Our target is a DUF1488 domain-containing protein from Hyphomicrobiales: MIIECFDGGIVRLTEPFDFRNFKLALHADANSETQGWKGITLLDDRDALVSIDLVPTLAGRPDDASWDRRYAEMVAKARQHGWIDAERQAIRAHIERAR

And here is our starting design, a minibinder of 86 residues: PRPAAIAESQALVDEARRKLRQIEREMEQVMGSRRLKEAYFFHFAFQLESLKEDLQEKYPEMTEEQRRAAERFKRIIERMLRELEQ

Modelled complex:
């Protein structure tokens, strides 16, 4: 799934059934610290932290009854690999820039 | 195995083949640079480990032919992960 970040603090979820990919797509100038993407921390040029609890609240989340269970399974697998920041309860994501 | 389980397993095997070809092509763009390998490590590792786990979960429901493909893909995935770590 892709966490899509836009100017004005807008965040949307796309490809919500691809549980084998977790990345953040930046469609905005990330040089501004005032973008206001709640639950998202930019660690460096390549990686971000995305709050586990943020993702189910995003526009683009499916109405599919099984999605929440499948998302929880993806998070559990990420935790087993050490890809969860325990203090922030966030998943590591690769940053992809639209330019 | 049930026909539905065979069909689901075949879909996974076919998807894994396509995904691994795609990941291999993308990795070729970064494998010449230690800096790029480190920068993209998480991007590739997430996809490779997730695919390996899905193949392992479906393995008991697979036909003999599907299991052979899954074992080959697991070895390819493990090789790719080792290459990323070097």
């Amino acid at each position: 799934m892709i966490i899509e970040c836009f100017d004005g603090g807008i965040v949307r979820l796309t490809e919500p059934f691809d549980f084998r990919n977790f990345k953040l797509a930046l469609h905005a100038d990330a040089n501004s610290e005032t973008q206001g993407w709640k639950g998202i921390t930019l660690l460096d040029d390549r990686d971000a932290l995305v709050s586990i609890d943020l993702v189910p609240t995003l526009a683009g989340r499916p109405d599919d009854a099984s999605w929440d269970r499948r998302y929880a399974e993806m998070v559990a697998k990420a935790r087993q690999h050490g890809w969860i920041d325990a203090e922030r309860q966030a998943i590591r994501a690769h940053i992809e820039r639209a330019r | 195995p049930r026909p539905a389980a065979i069909a689901e397993s075949q879909a996974l095997v076919d998807e894994a083949r396509r995904k691994l070809r795609q990941i291999e092509r993308e990795m070729e763009q970064v494998m010449g640079s230690r800096r790029l390998k480190e920068a993209y490590f998480f991007h590739f590792a997430f996809q490779l480990e997730s695919l390996k786990e899905d193949l392992q979960e479906k393995y008991p429901e697979m036909t003999e032919e599907q299991r052979r493909a899954a074992e080959r893909f697991k070895r390819i995935i493990e090789r790719m992960l080792r290459e990323l770590e070097q």

Let's look at the site. The binder meets the target mostly through its second helix. Binder F42 and F46 lie against a patch that includes target F22, M74, W83 and A93. Further along, acidic binder side chains face target R20, K77 and H81, while the near end of the helix rests by target R46 and H94.

All structures and outcomes here are computed rather than measured, with each effect judged from a predicted interface. We compare each candidate with the baseline, meaning the best design so far.

## Candidate 1: S50M

We begin with S50M, which is predicted to bind far better than the starting design. Serine at this spot on helix 2 touches only target R20. Methionine keeps that contact and also reaches target K77, A78 and W83, so its long, flexible, nonpolar side chain probably fills space that serine leaves empty. This becomes our baseline.

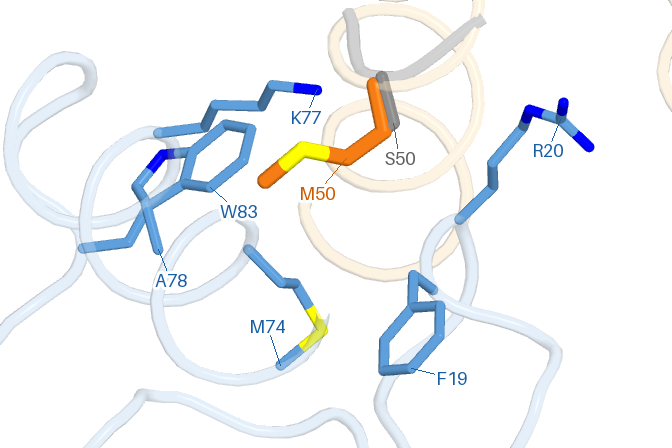
Here is S50M among target R20, K77, A78 and W83, with the old side chain gray, the new one orange and target residues blue. Dashes in these pictures mark polar contacts in a single prediction; the discussion ignores those that don't recur across predictions.

## Candidate 2: D54T

With D54T, predicted binding weakens sharply. The aspartate, one helical turn beyond binder M50, forms salt bridges to both target R20 and K77. Neutral threonine only grazes them, and losing two charge pairs at once is the likely cost. We keep D54.

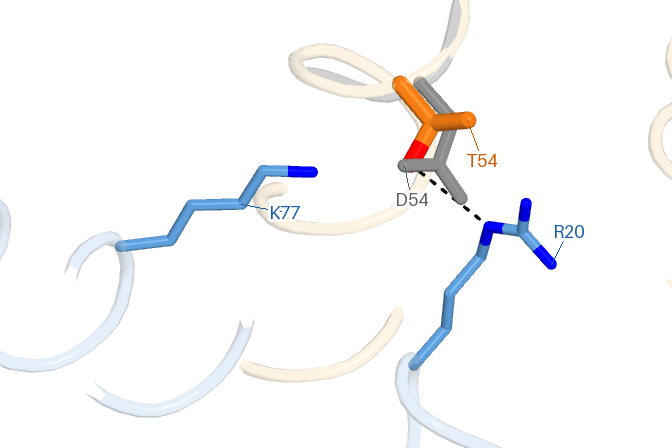
D54T is shown with target R20 and K77.

## Candidate 3: E53R

Relative to the baseline, E53R seems to strongly disfavor the modelled complex. The glutamate lies against target K77 and hydrogen bonds to target H81. Arginine bonds to target Q80 instead and puts a positive charge beside K77, while binder F46 loses touch with target M74. Any of these could contribute, and E53 stays.

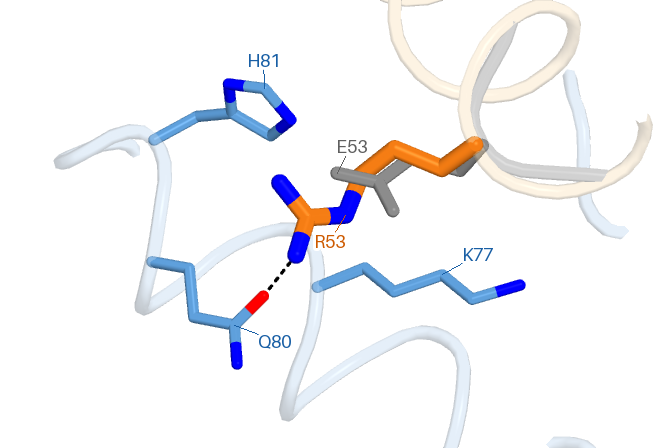
E53R appears beside target K77, Q80 and H81.

## Candidate 4: L12Y

The L12Y variant, modelled with the target, looks like a much weaker binder. On helix 1, leucine and tyrosine alike only brush target R20, so the local contacts explain little. The effect may be indirect: binder D54 loses its salt bridge to target K77, and binder E57 comes close to the similarly charged target E73. We keep the leucine.

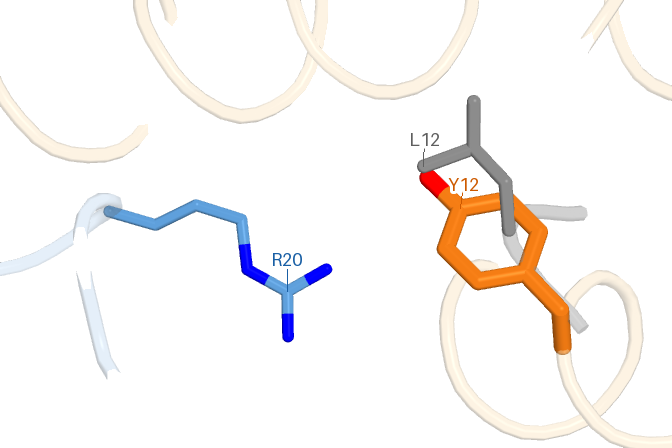
This view shows L12Y and target R20.

## Candidate 5: E38D, A45G, E53H and E57L

Together, E38D, A45G, E53H and E57L send predicted binding steeply downward. All sit on helix 2. The shorter D38 gives up a salt bridge to target R46, H53 stays against target K77 but loses the hydrogen bond to target H81, and L57 drops a salt bridge to that same lysine. Position 45 hardly meets target W83 either way, though glycine can loosen a helix. We cannot blame any single edit, and none is kept.

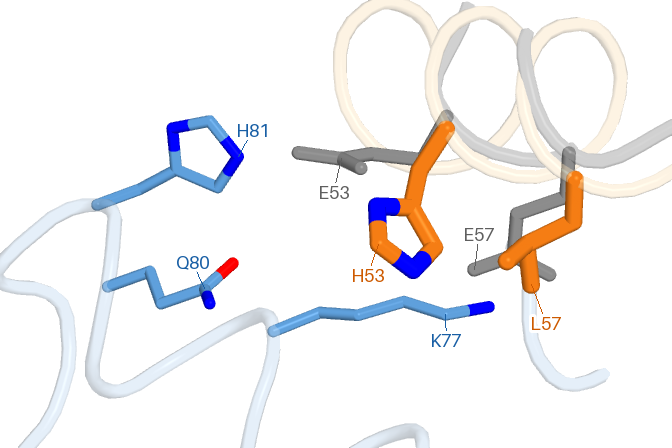
E53H and E57L are drawn with target K77, Q80 and H81.

## Candidate 6: F42W

F42W comes out as affinity-lowering in the prediction. Both rings, early in helix 2, rest on target W83, R92 and A93, and tryptophan even adds a hydrogen bond to the backbone of R92. Perhaps its bulk fits less comfortably, costing more than the bond returns. The baseline stands.

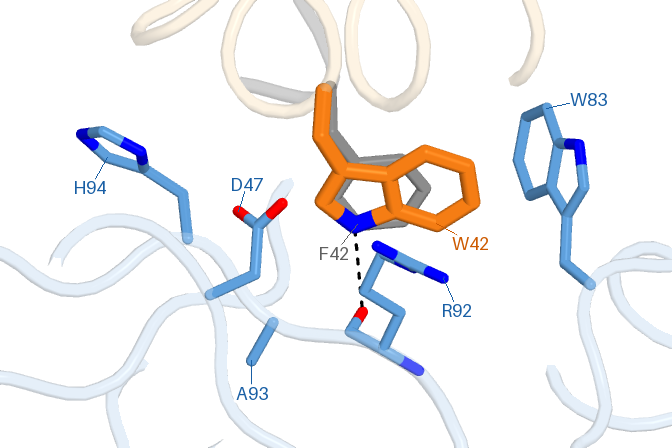
F42W is seen near target W83, R92 and A93.

## Candidate 7: M50R

Set against the baseline, M50R is computed to be far worse. Methionine nestles among target R20, K77, A78 and W83, whereas the arginine variant cannot be placed reliably, leaving us no new contacts to read. A positive charge between the target's arginine and lysine would plausibly be repelled. We keep M50.

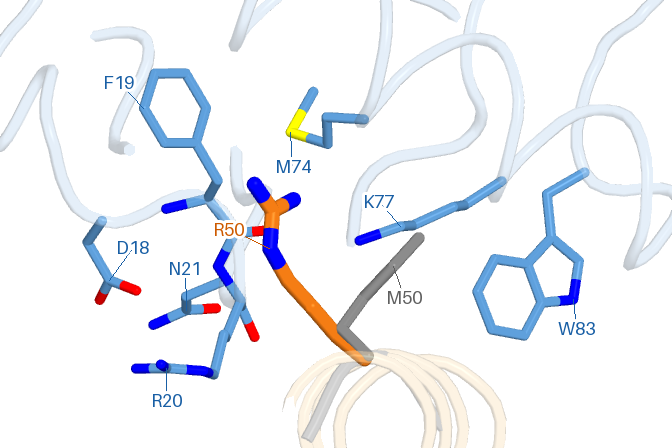
M50R is laid onto the earlier design's pose, near target R20, M74, K77 and W83.

## Candidate 8: E15L, F42L, F46W and M50S

With E15L, F42L, F46W and M50S, predicted binding holds about steady. On helix 1, L15 loses a salt bridge to target R20. On helix 2, S50 again reaches only that arginine, and D54 loses its bridge to target K77. Meanwhile L42 keeps the phenylalanine's partners, W46 extends to target A78 and I91, and A45 settles against target W83.

Since M50S undoes a large gain, the other edits apparently compensate as a group, though we cannot divide the credit. The baseline is unchanged.

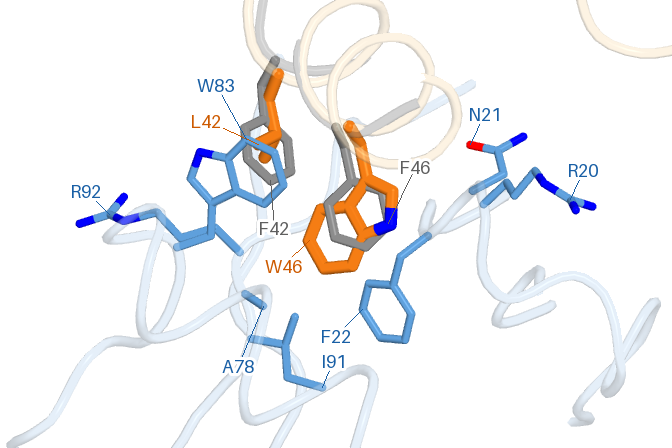
F46W and F42L are shown among target F22, A78, W83, I91 and R92.

## Candidate 9: F46P

Compared with the baseline, F46P is predicted to work heavily against complex formation. Binder F46 sits at the heart of the interface, touching target R20, N21, F22, M74 and W83. With proline, no trustworthy arrangement of the complex emerges. It probably both removes a broad packing surface and disturbs helix 2, since proline lacks the backbone hydrogen that a helix uses for bonding. F46 stays.

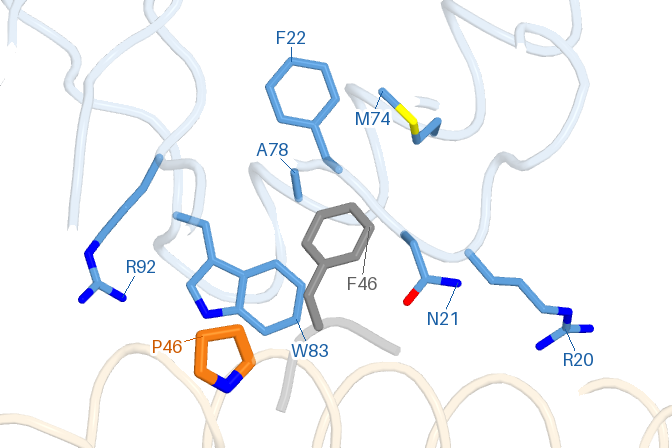
F46P appears with target R20, N21, F22, M74 and W83.

## Candidate 10: E38L

Modelled in complex, the E38L variant seems no different as a binder. The glutamate, near the start of helix 2, forms a salt bridge with target R46, which leucine scarcely reaches. That bridge appears dispensable, perhaps because water competes well for charges at the edge of an interface. We leave the baseline as it is.

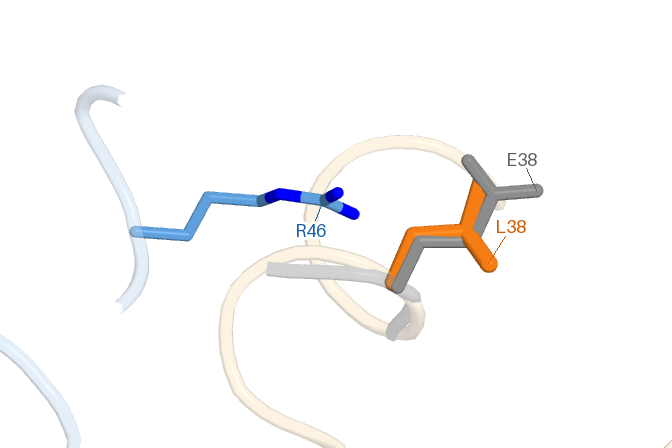
Here E38L is drawn beside target R46.

## Candidate 11: E38G

E38G moves predicted binding in neither direction. Again the bridge to target R46 goes, and this time the whole side chain goes with it. If glycine and leucine both do about as well as glutamate, binder position 38 probably supplies little grip. We carry on with E38.

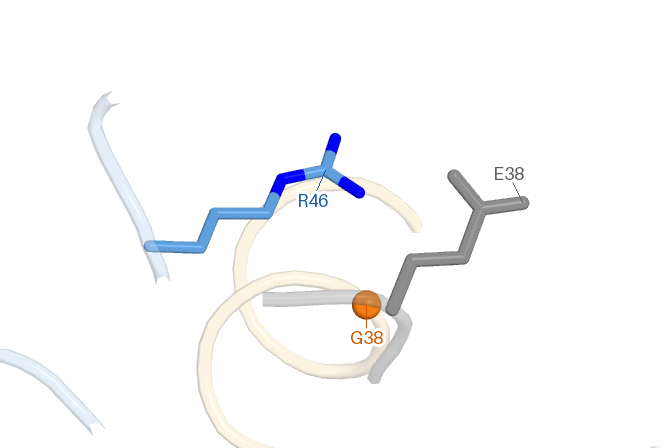
This close-up shows E38G with target R46.

## Candidate 12: L51Y

L51Y is computed to be affinity-enhancing. Next to M50 on helix 2, both residues lean on target R20, so no new partner accounts for the gain. One reasonable reading is that an aromatic ring suits arginine's flat, positively charged end better than leucine does. Y51 joins the baseline.

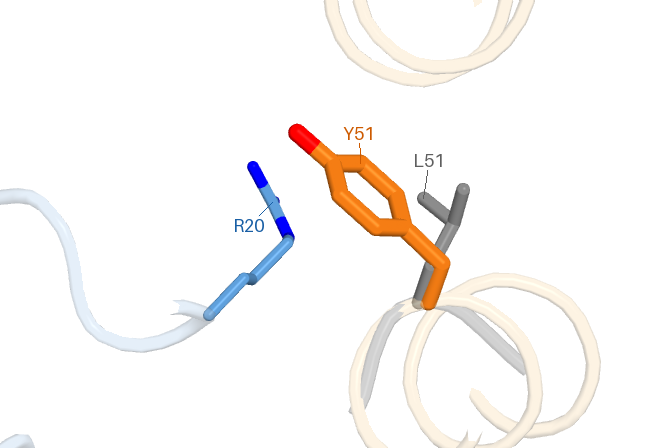
L51Y is pictured next to target R20.

## Candidate 13: M50Y

Against that new baseline, M50Y is predicted to do far worse. Tyrosine retains packing with target R20, K77 and W83, trades A78 for M74, and hydrogen bonds to the backbones of both. Binder Y40 also gains contact with target R46, as does binder A45 with target W83.

These added contacts do not explain the loss. Possibly a rigid ring with a polar tip sits awkwardly where methionine can bend to fit. We keep M50.

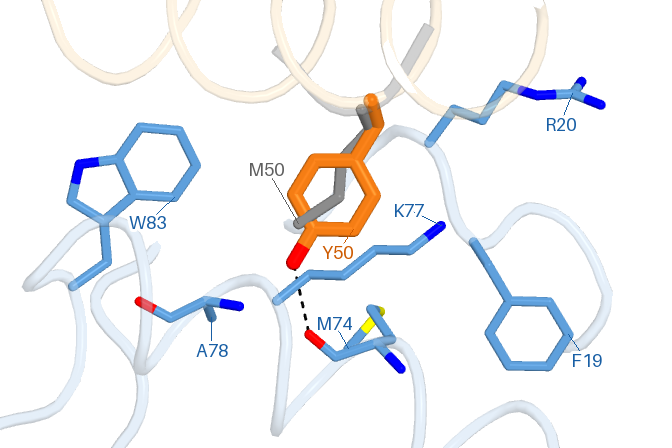
M50Y is shown among target R20, M74, K77, A78 and W83.

## Candidate 14: H43S

With H43S, binding is expected to weaken. This helix 2 residue touches target H94 before and after the edit. Serine offers much less surface than a histidine ring, however, so the contact may be worth less. H43 remains.

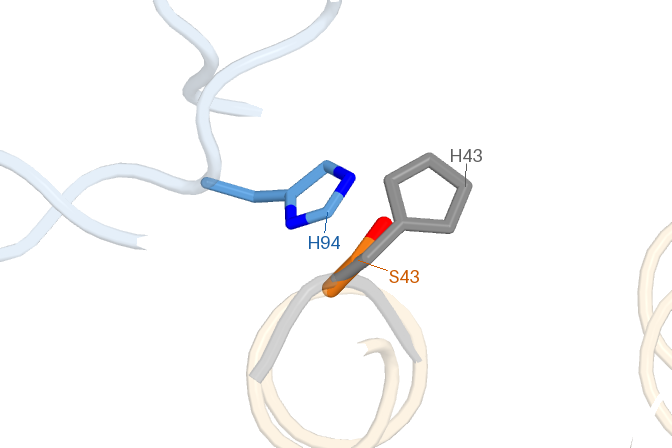
H43S appears alongside target H94.

## Candidate 15: F42L

Relative to the baseline, F42L on its own seems to favor the predicted complex. Leucine meets the same target residues as phenylalanine: W83, R92 and A93. Recall that the larger tryptophan does worse here. Taken together, the results suggest that this patch prefers a compact nonpolar side chain. We take L42 forward, along with M50 and Y51.

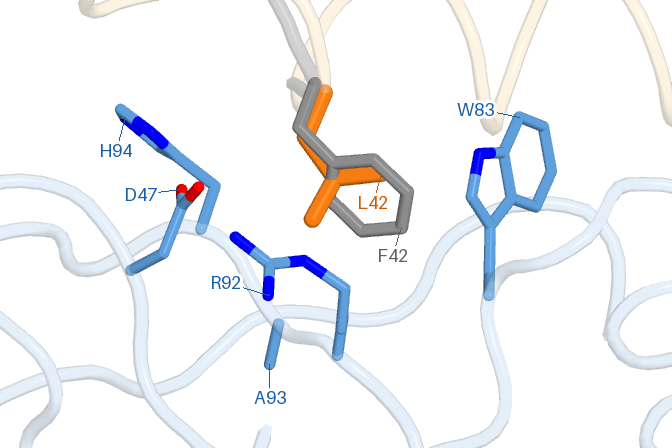
F42L is drawn against target W83, R92 and A93.

## Candidate 16: E53N

The modelled E53N variant appears to bind about as well as the baseline. Asparagine drops the negative charge but preserves both the contact with target K77 and the hydrogen bond to target H81. Arginine and histidine each lose that bond, so it may matter more here than the charge does. We stay with E53.

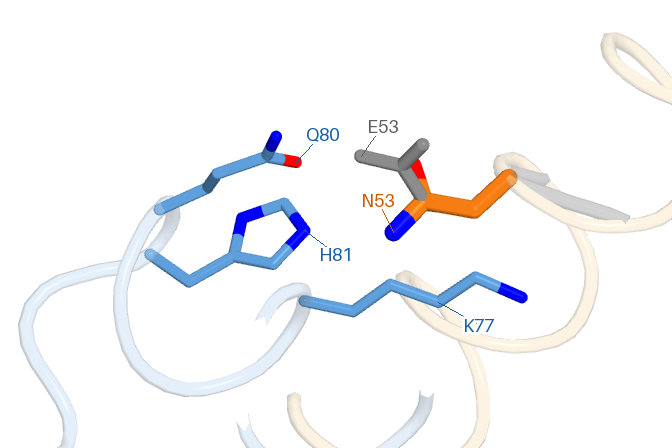
Here is E53N with target K77, Q80 and H81.

## Candidate 17: Y40H

For Y40H, predicted binding shows no real shift. Tyrosine, early in helix 2, rests against target H94, while the smaller histidine only skims it. That contact seems to contribute little, and the baseline keeps Y40.

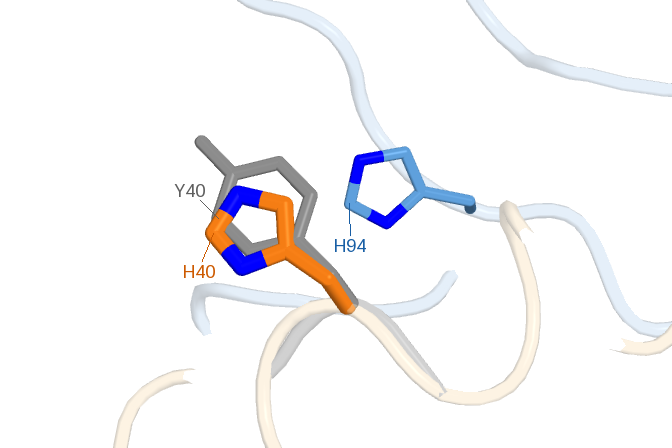
Y40H is shown near target H94.

## Candidate 18: R2S, R21P, R35E and E53D

The combination of R2S, R21P, R35E and E53D is predicted to enhance affinity. Binder positions 2 in a loop, 21 in helix 1 and 35 in helix 2 make no lasting contact with the target, before or after. D53, like the glutamate it replaces, lies against target K77 and hydrogen bonds to target H81.

The shorter acid may hold that bond with less flexibility, or removing three arginines may ease the approach to a positively charged site. The contacts cannot tell us which edit matters. All four enter the baseline.

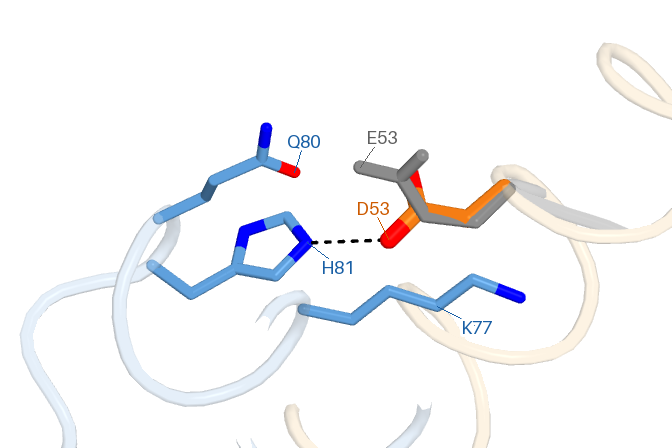
E53D is pictured with target K77, Q80 and H81.

## Candidate 19: E38K

Compared with the baseline, E38K gives a far worse prediction. By now binder E38 makes only glancing contact with target R46, yet with lysine there the binder has no dependable placement. Since leucine and glycine are tolerated on an earlier baseline, losing the acid is an unlikely cause. Repulsion between lysine and the target's arginine fits better. We keep E38.

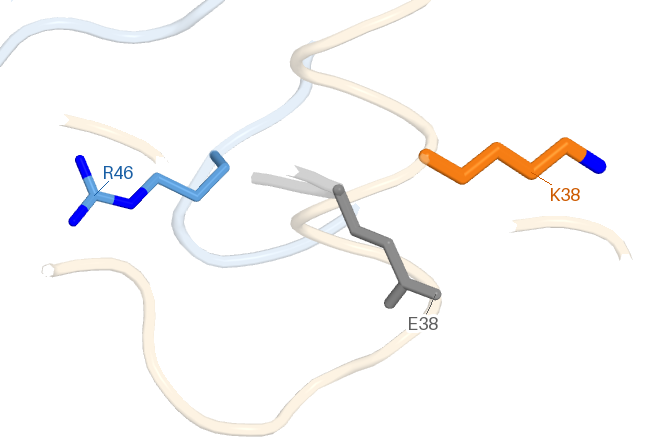
This view shows E38K and target R46.

## What this target wants

The best design overall is candidate 18: PSPAAIAESQALVDEARRKLPQIEREMEQVMGSRELKEAYFLHFAFQLEMYKDDLQEKYPEMTEEQRRAAERFKRIIERMLRELEQ

It carries R2S, R21P, R35E, F42L, S50M, L51Y and E53D. Its interface is modelled with confidence, and it is predicted to bind far better than the starting design.

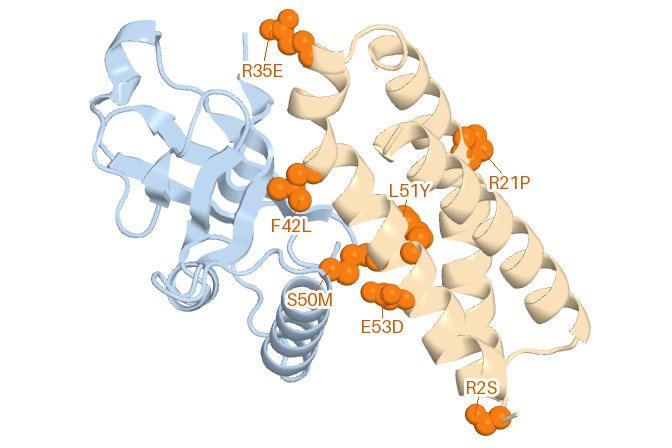
The whole final complex shows the target in pale blue and the binder in pale orange, with side chains that differ from the start as orange spheres.

So what should you take away? The predictions favor a helix with a well-fitted nonpolar center: a compact leucine at binder position 42, an aromatic ring at 46, and a flexible methionine at 50. Beside these, they prefer histidine to serine at 43, against target H94, and tyrosine to leucine at 51, against target R20.

They also favor specific polar partners: an aspartate at binder position 54 to pair with target R20 and K77, and an acid or amide at 53 that can hydrogen bond to target H81. There is more freedom at binder position 40, which accepts histidine, and at 38, which accepts leucine or glycine.

What they disfavor is positive charge at binder positions 38, 50 or 53, proline at 46, tryptophan at 42, and tyrosine at 12 or 50. For this target, predicted binding appears to depend more on matching size and charge than on adding contacts.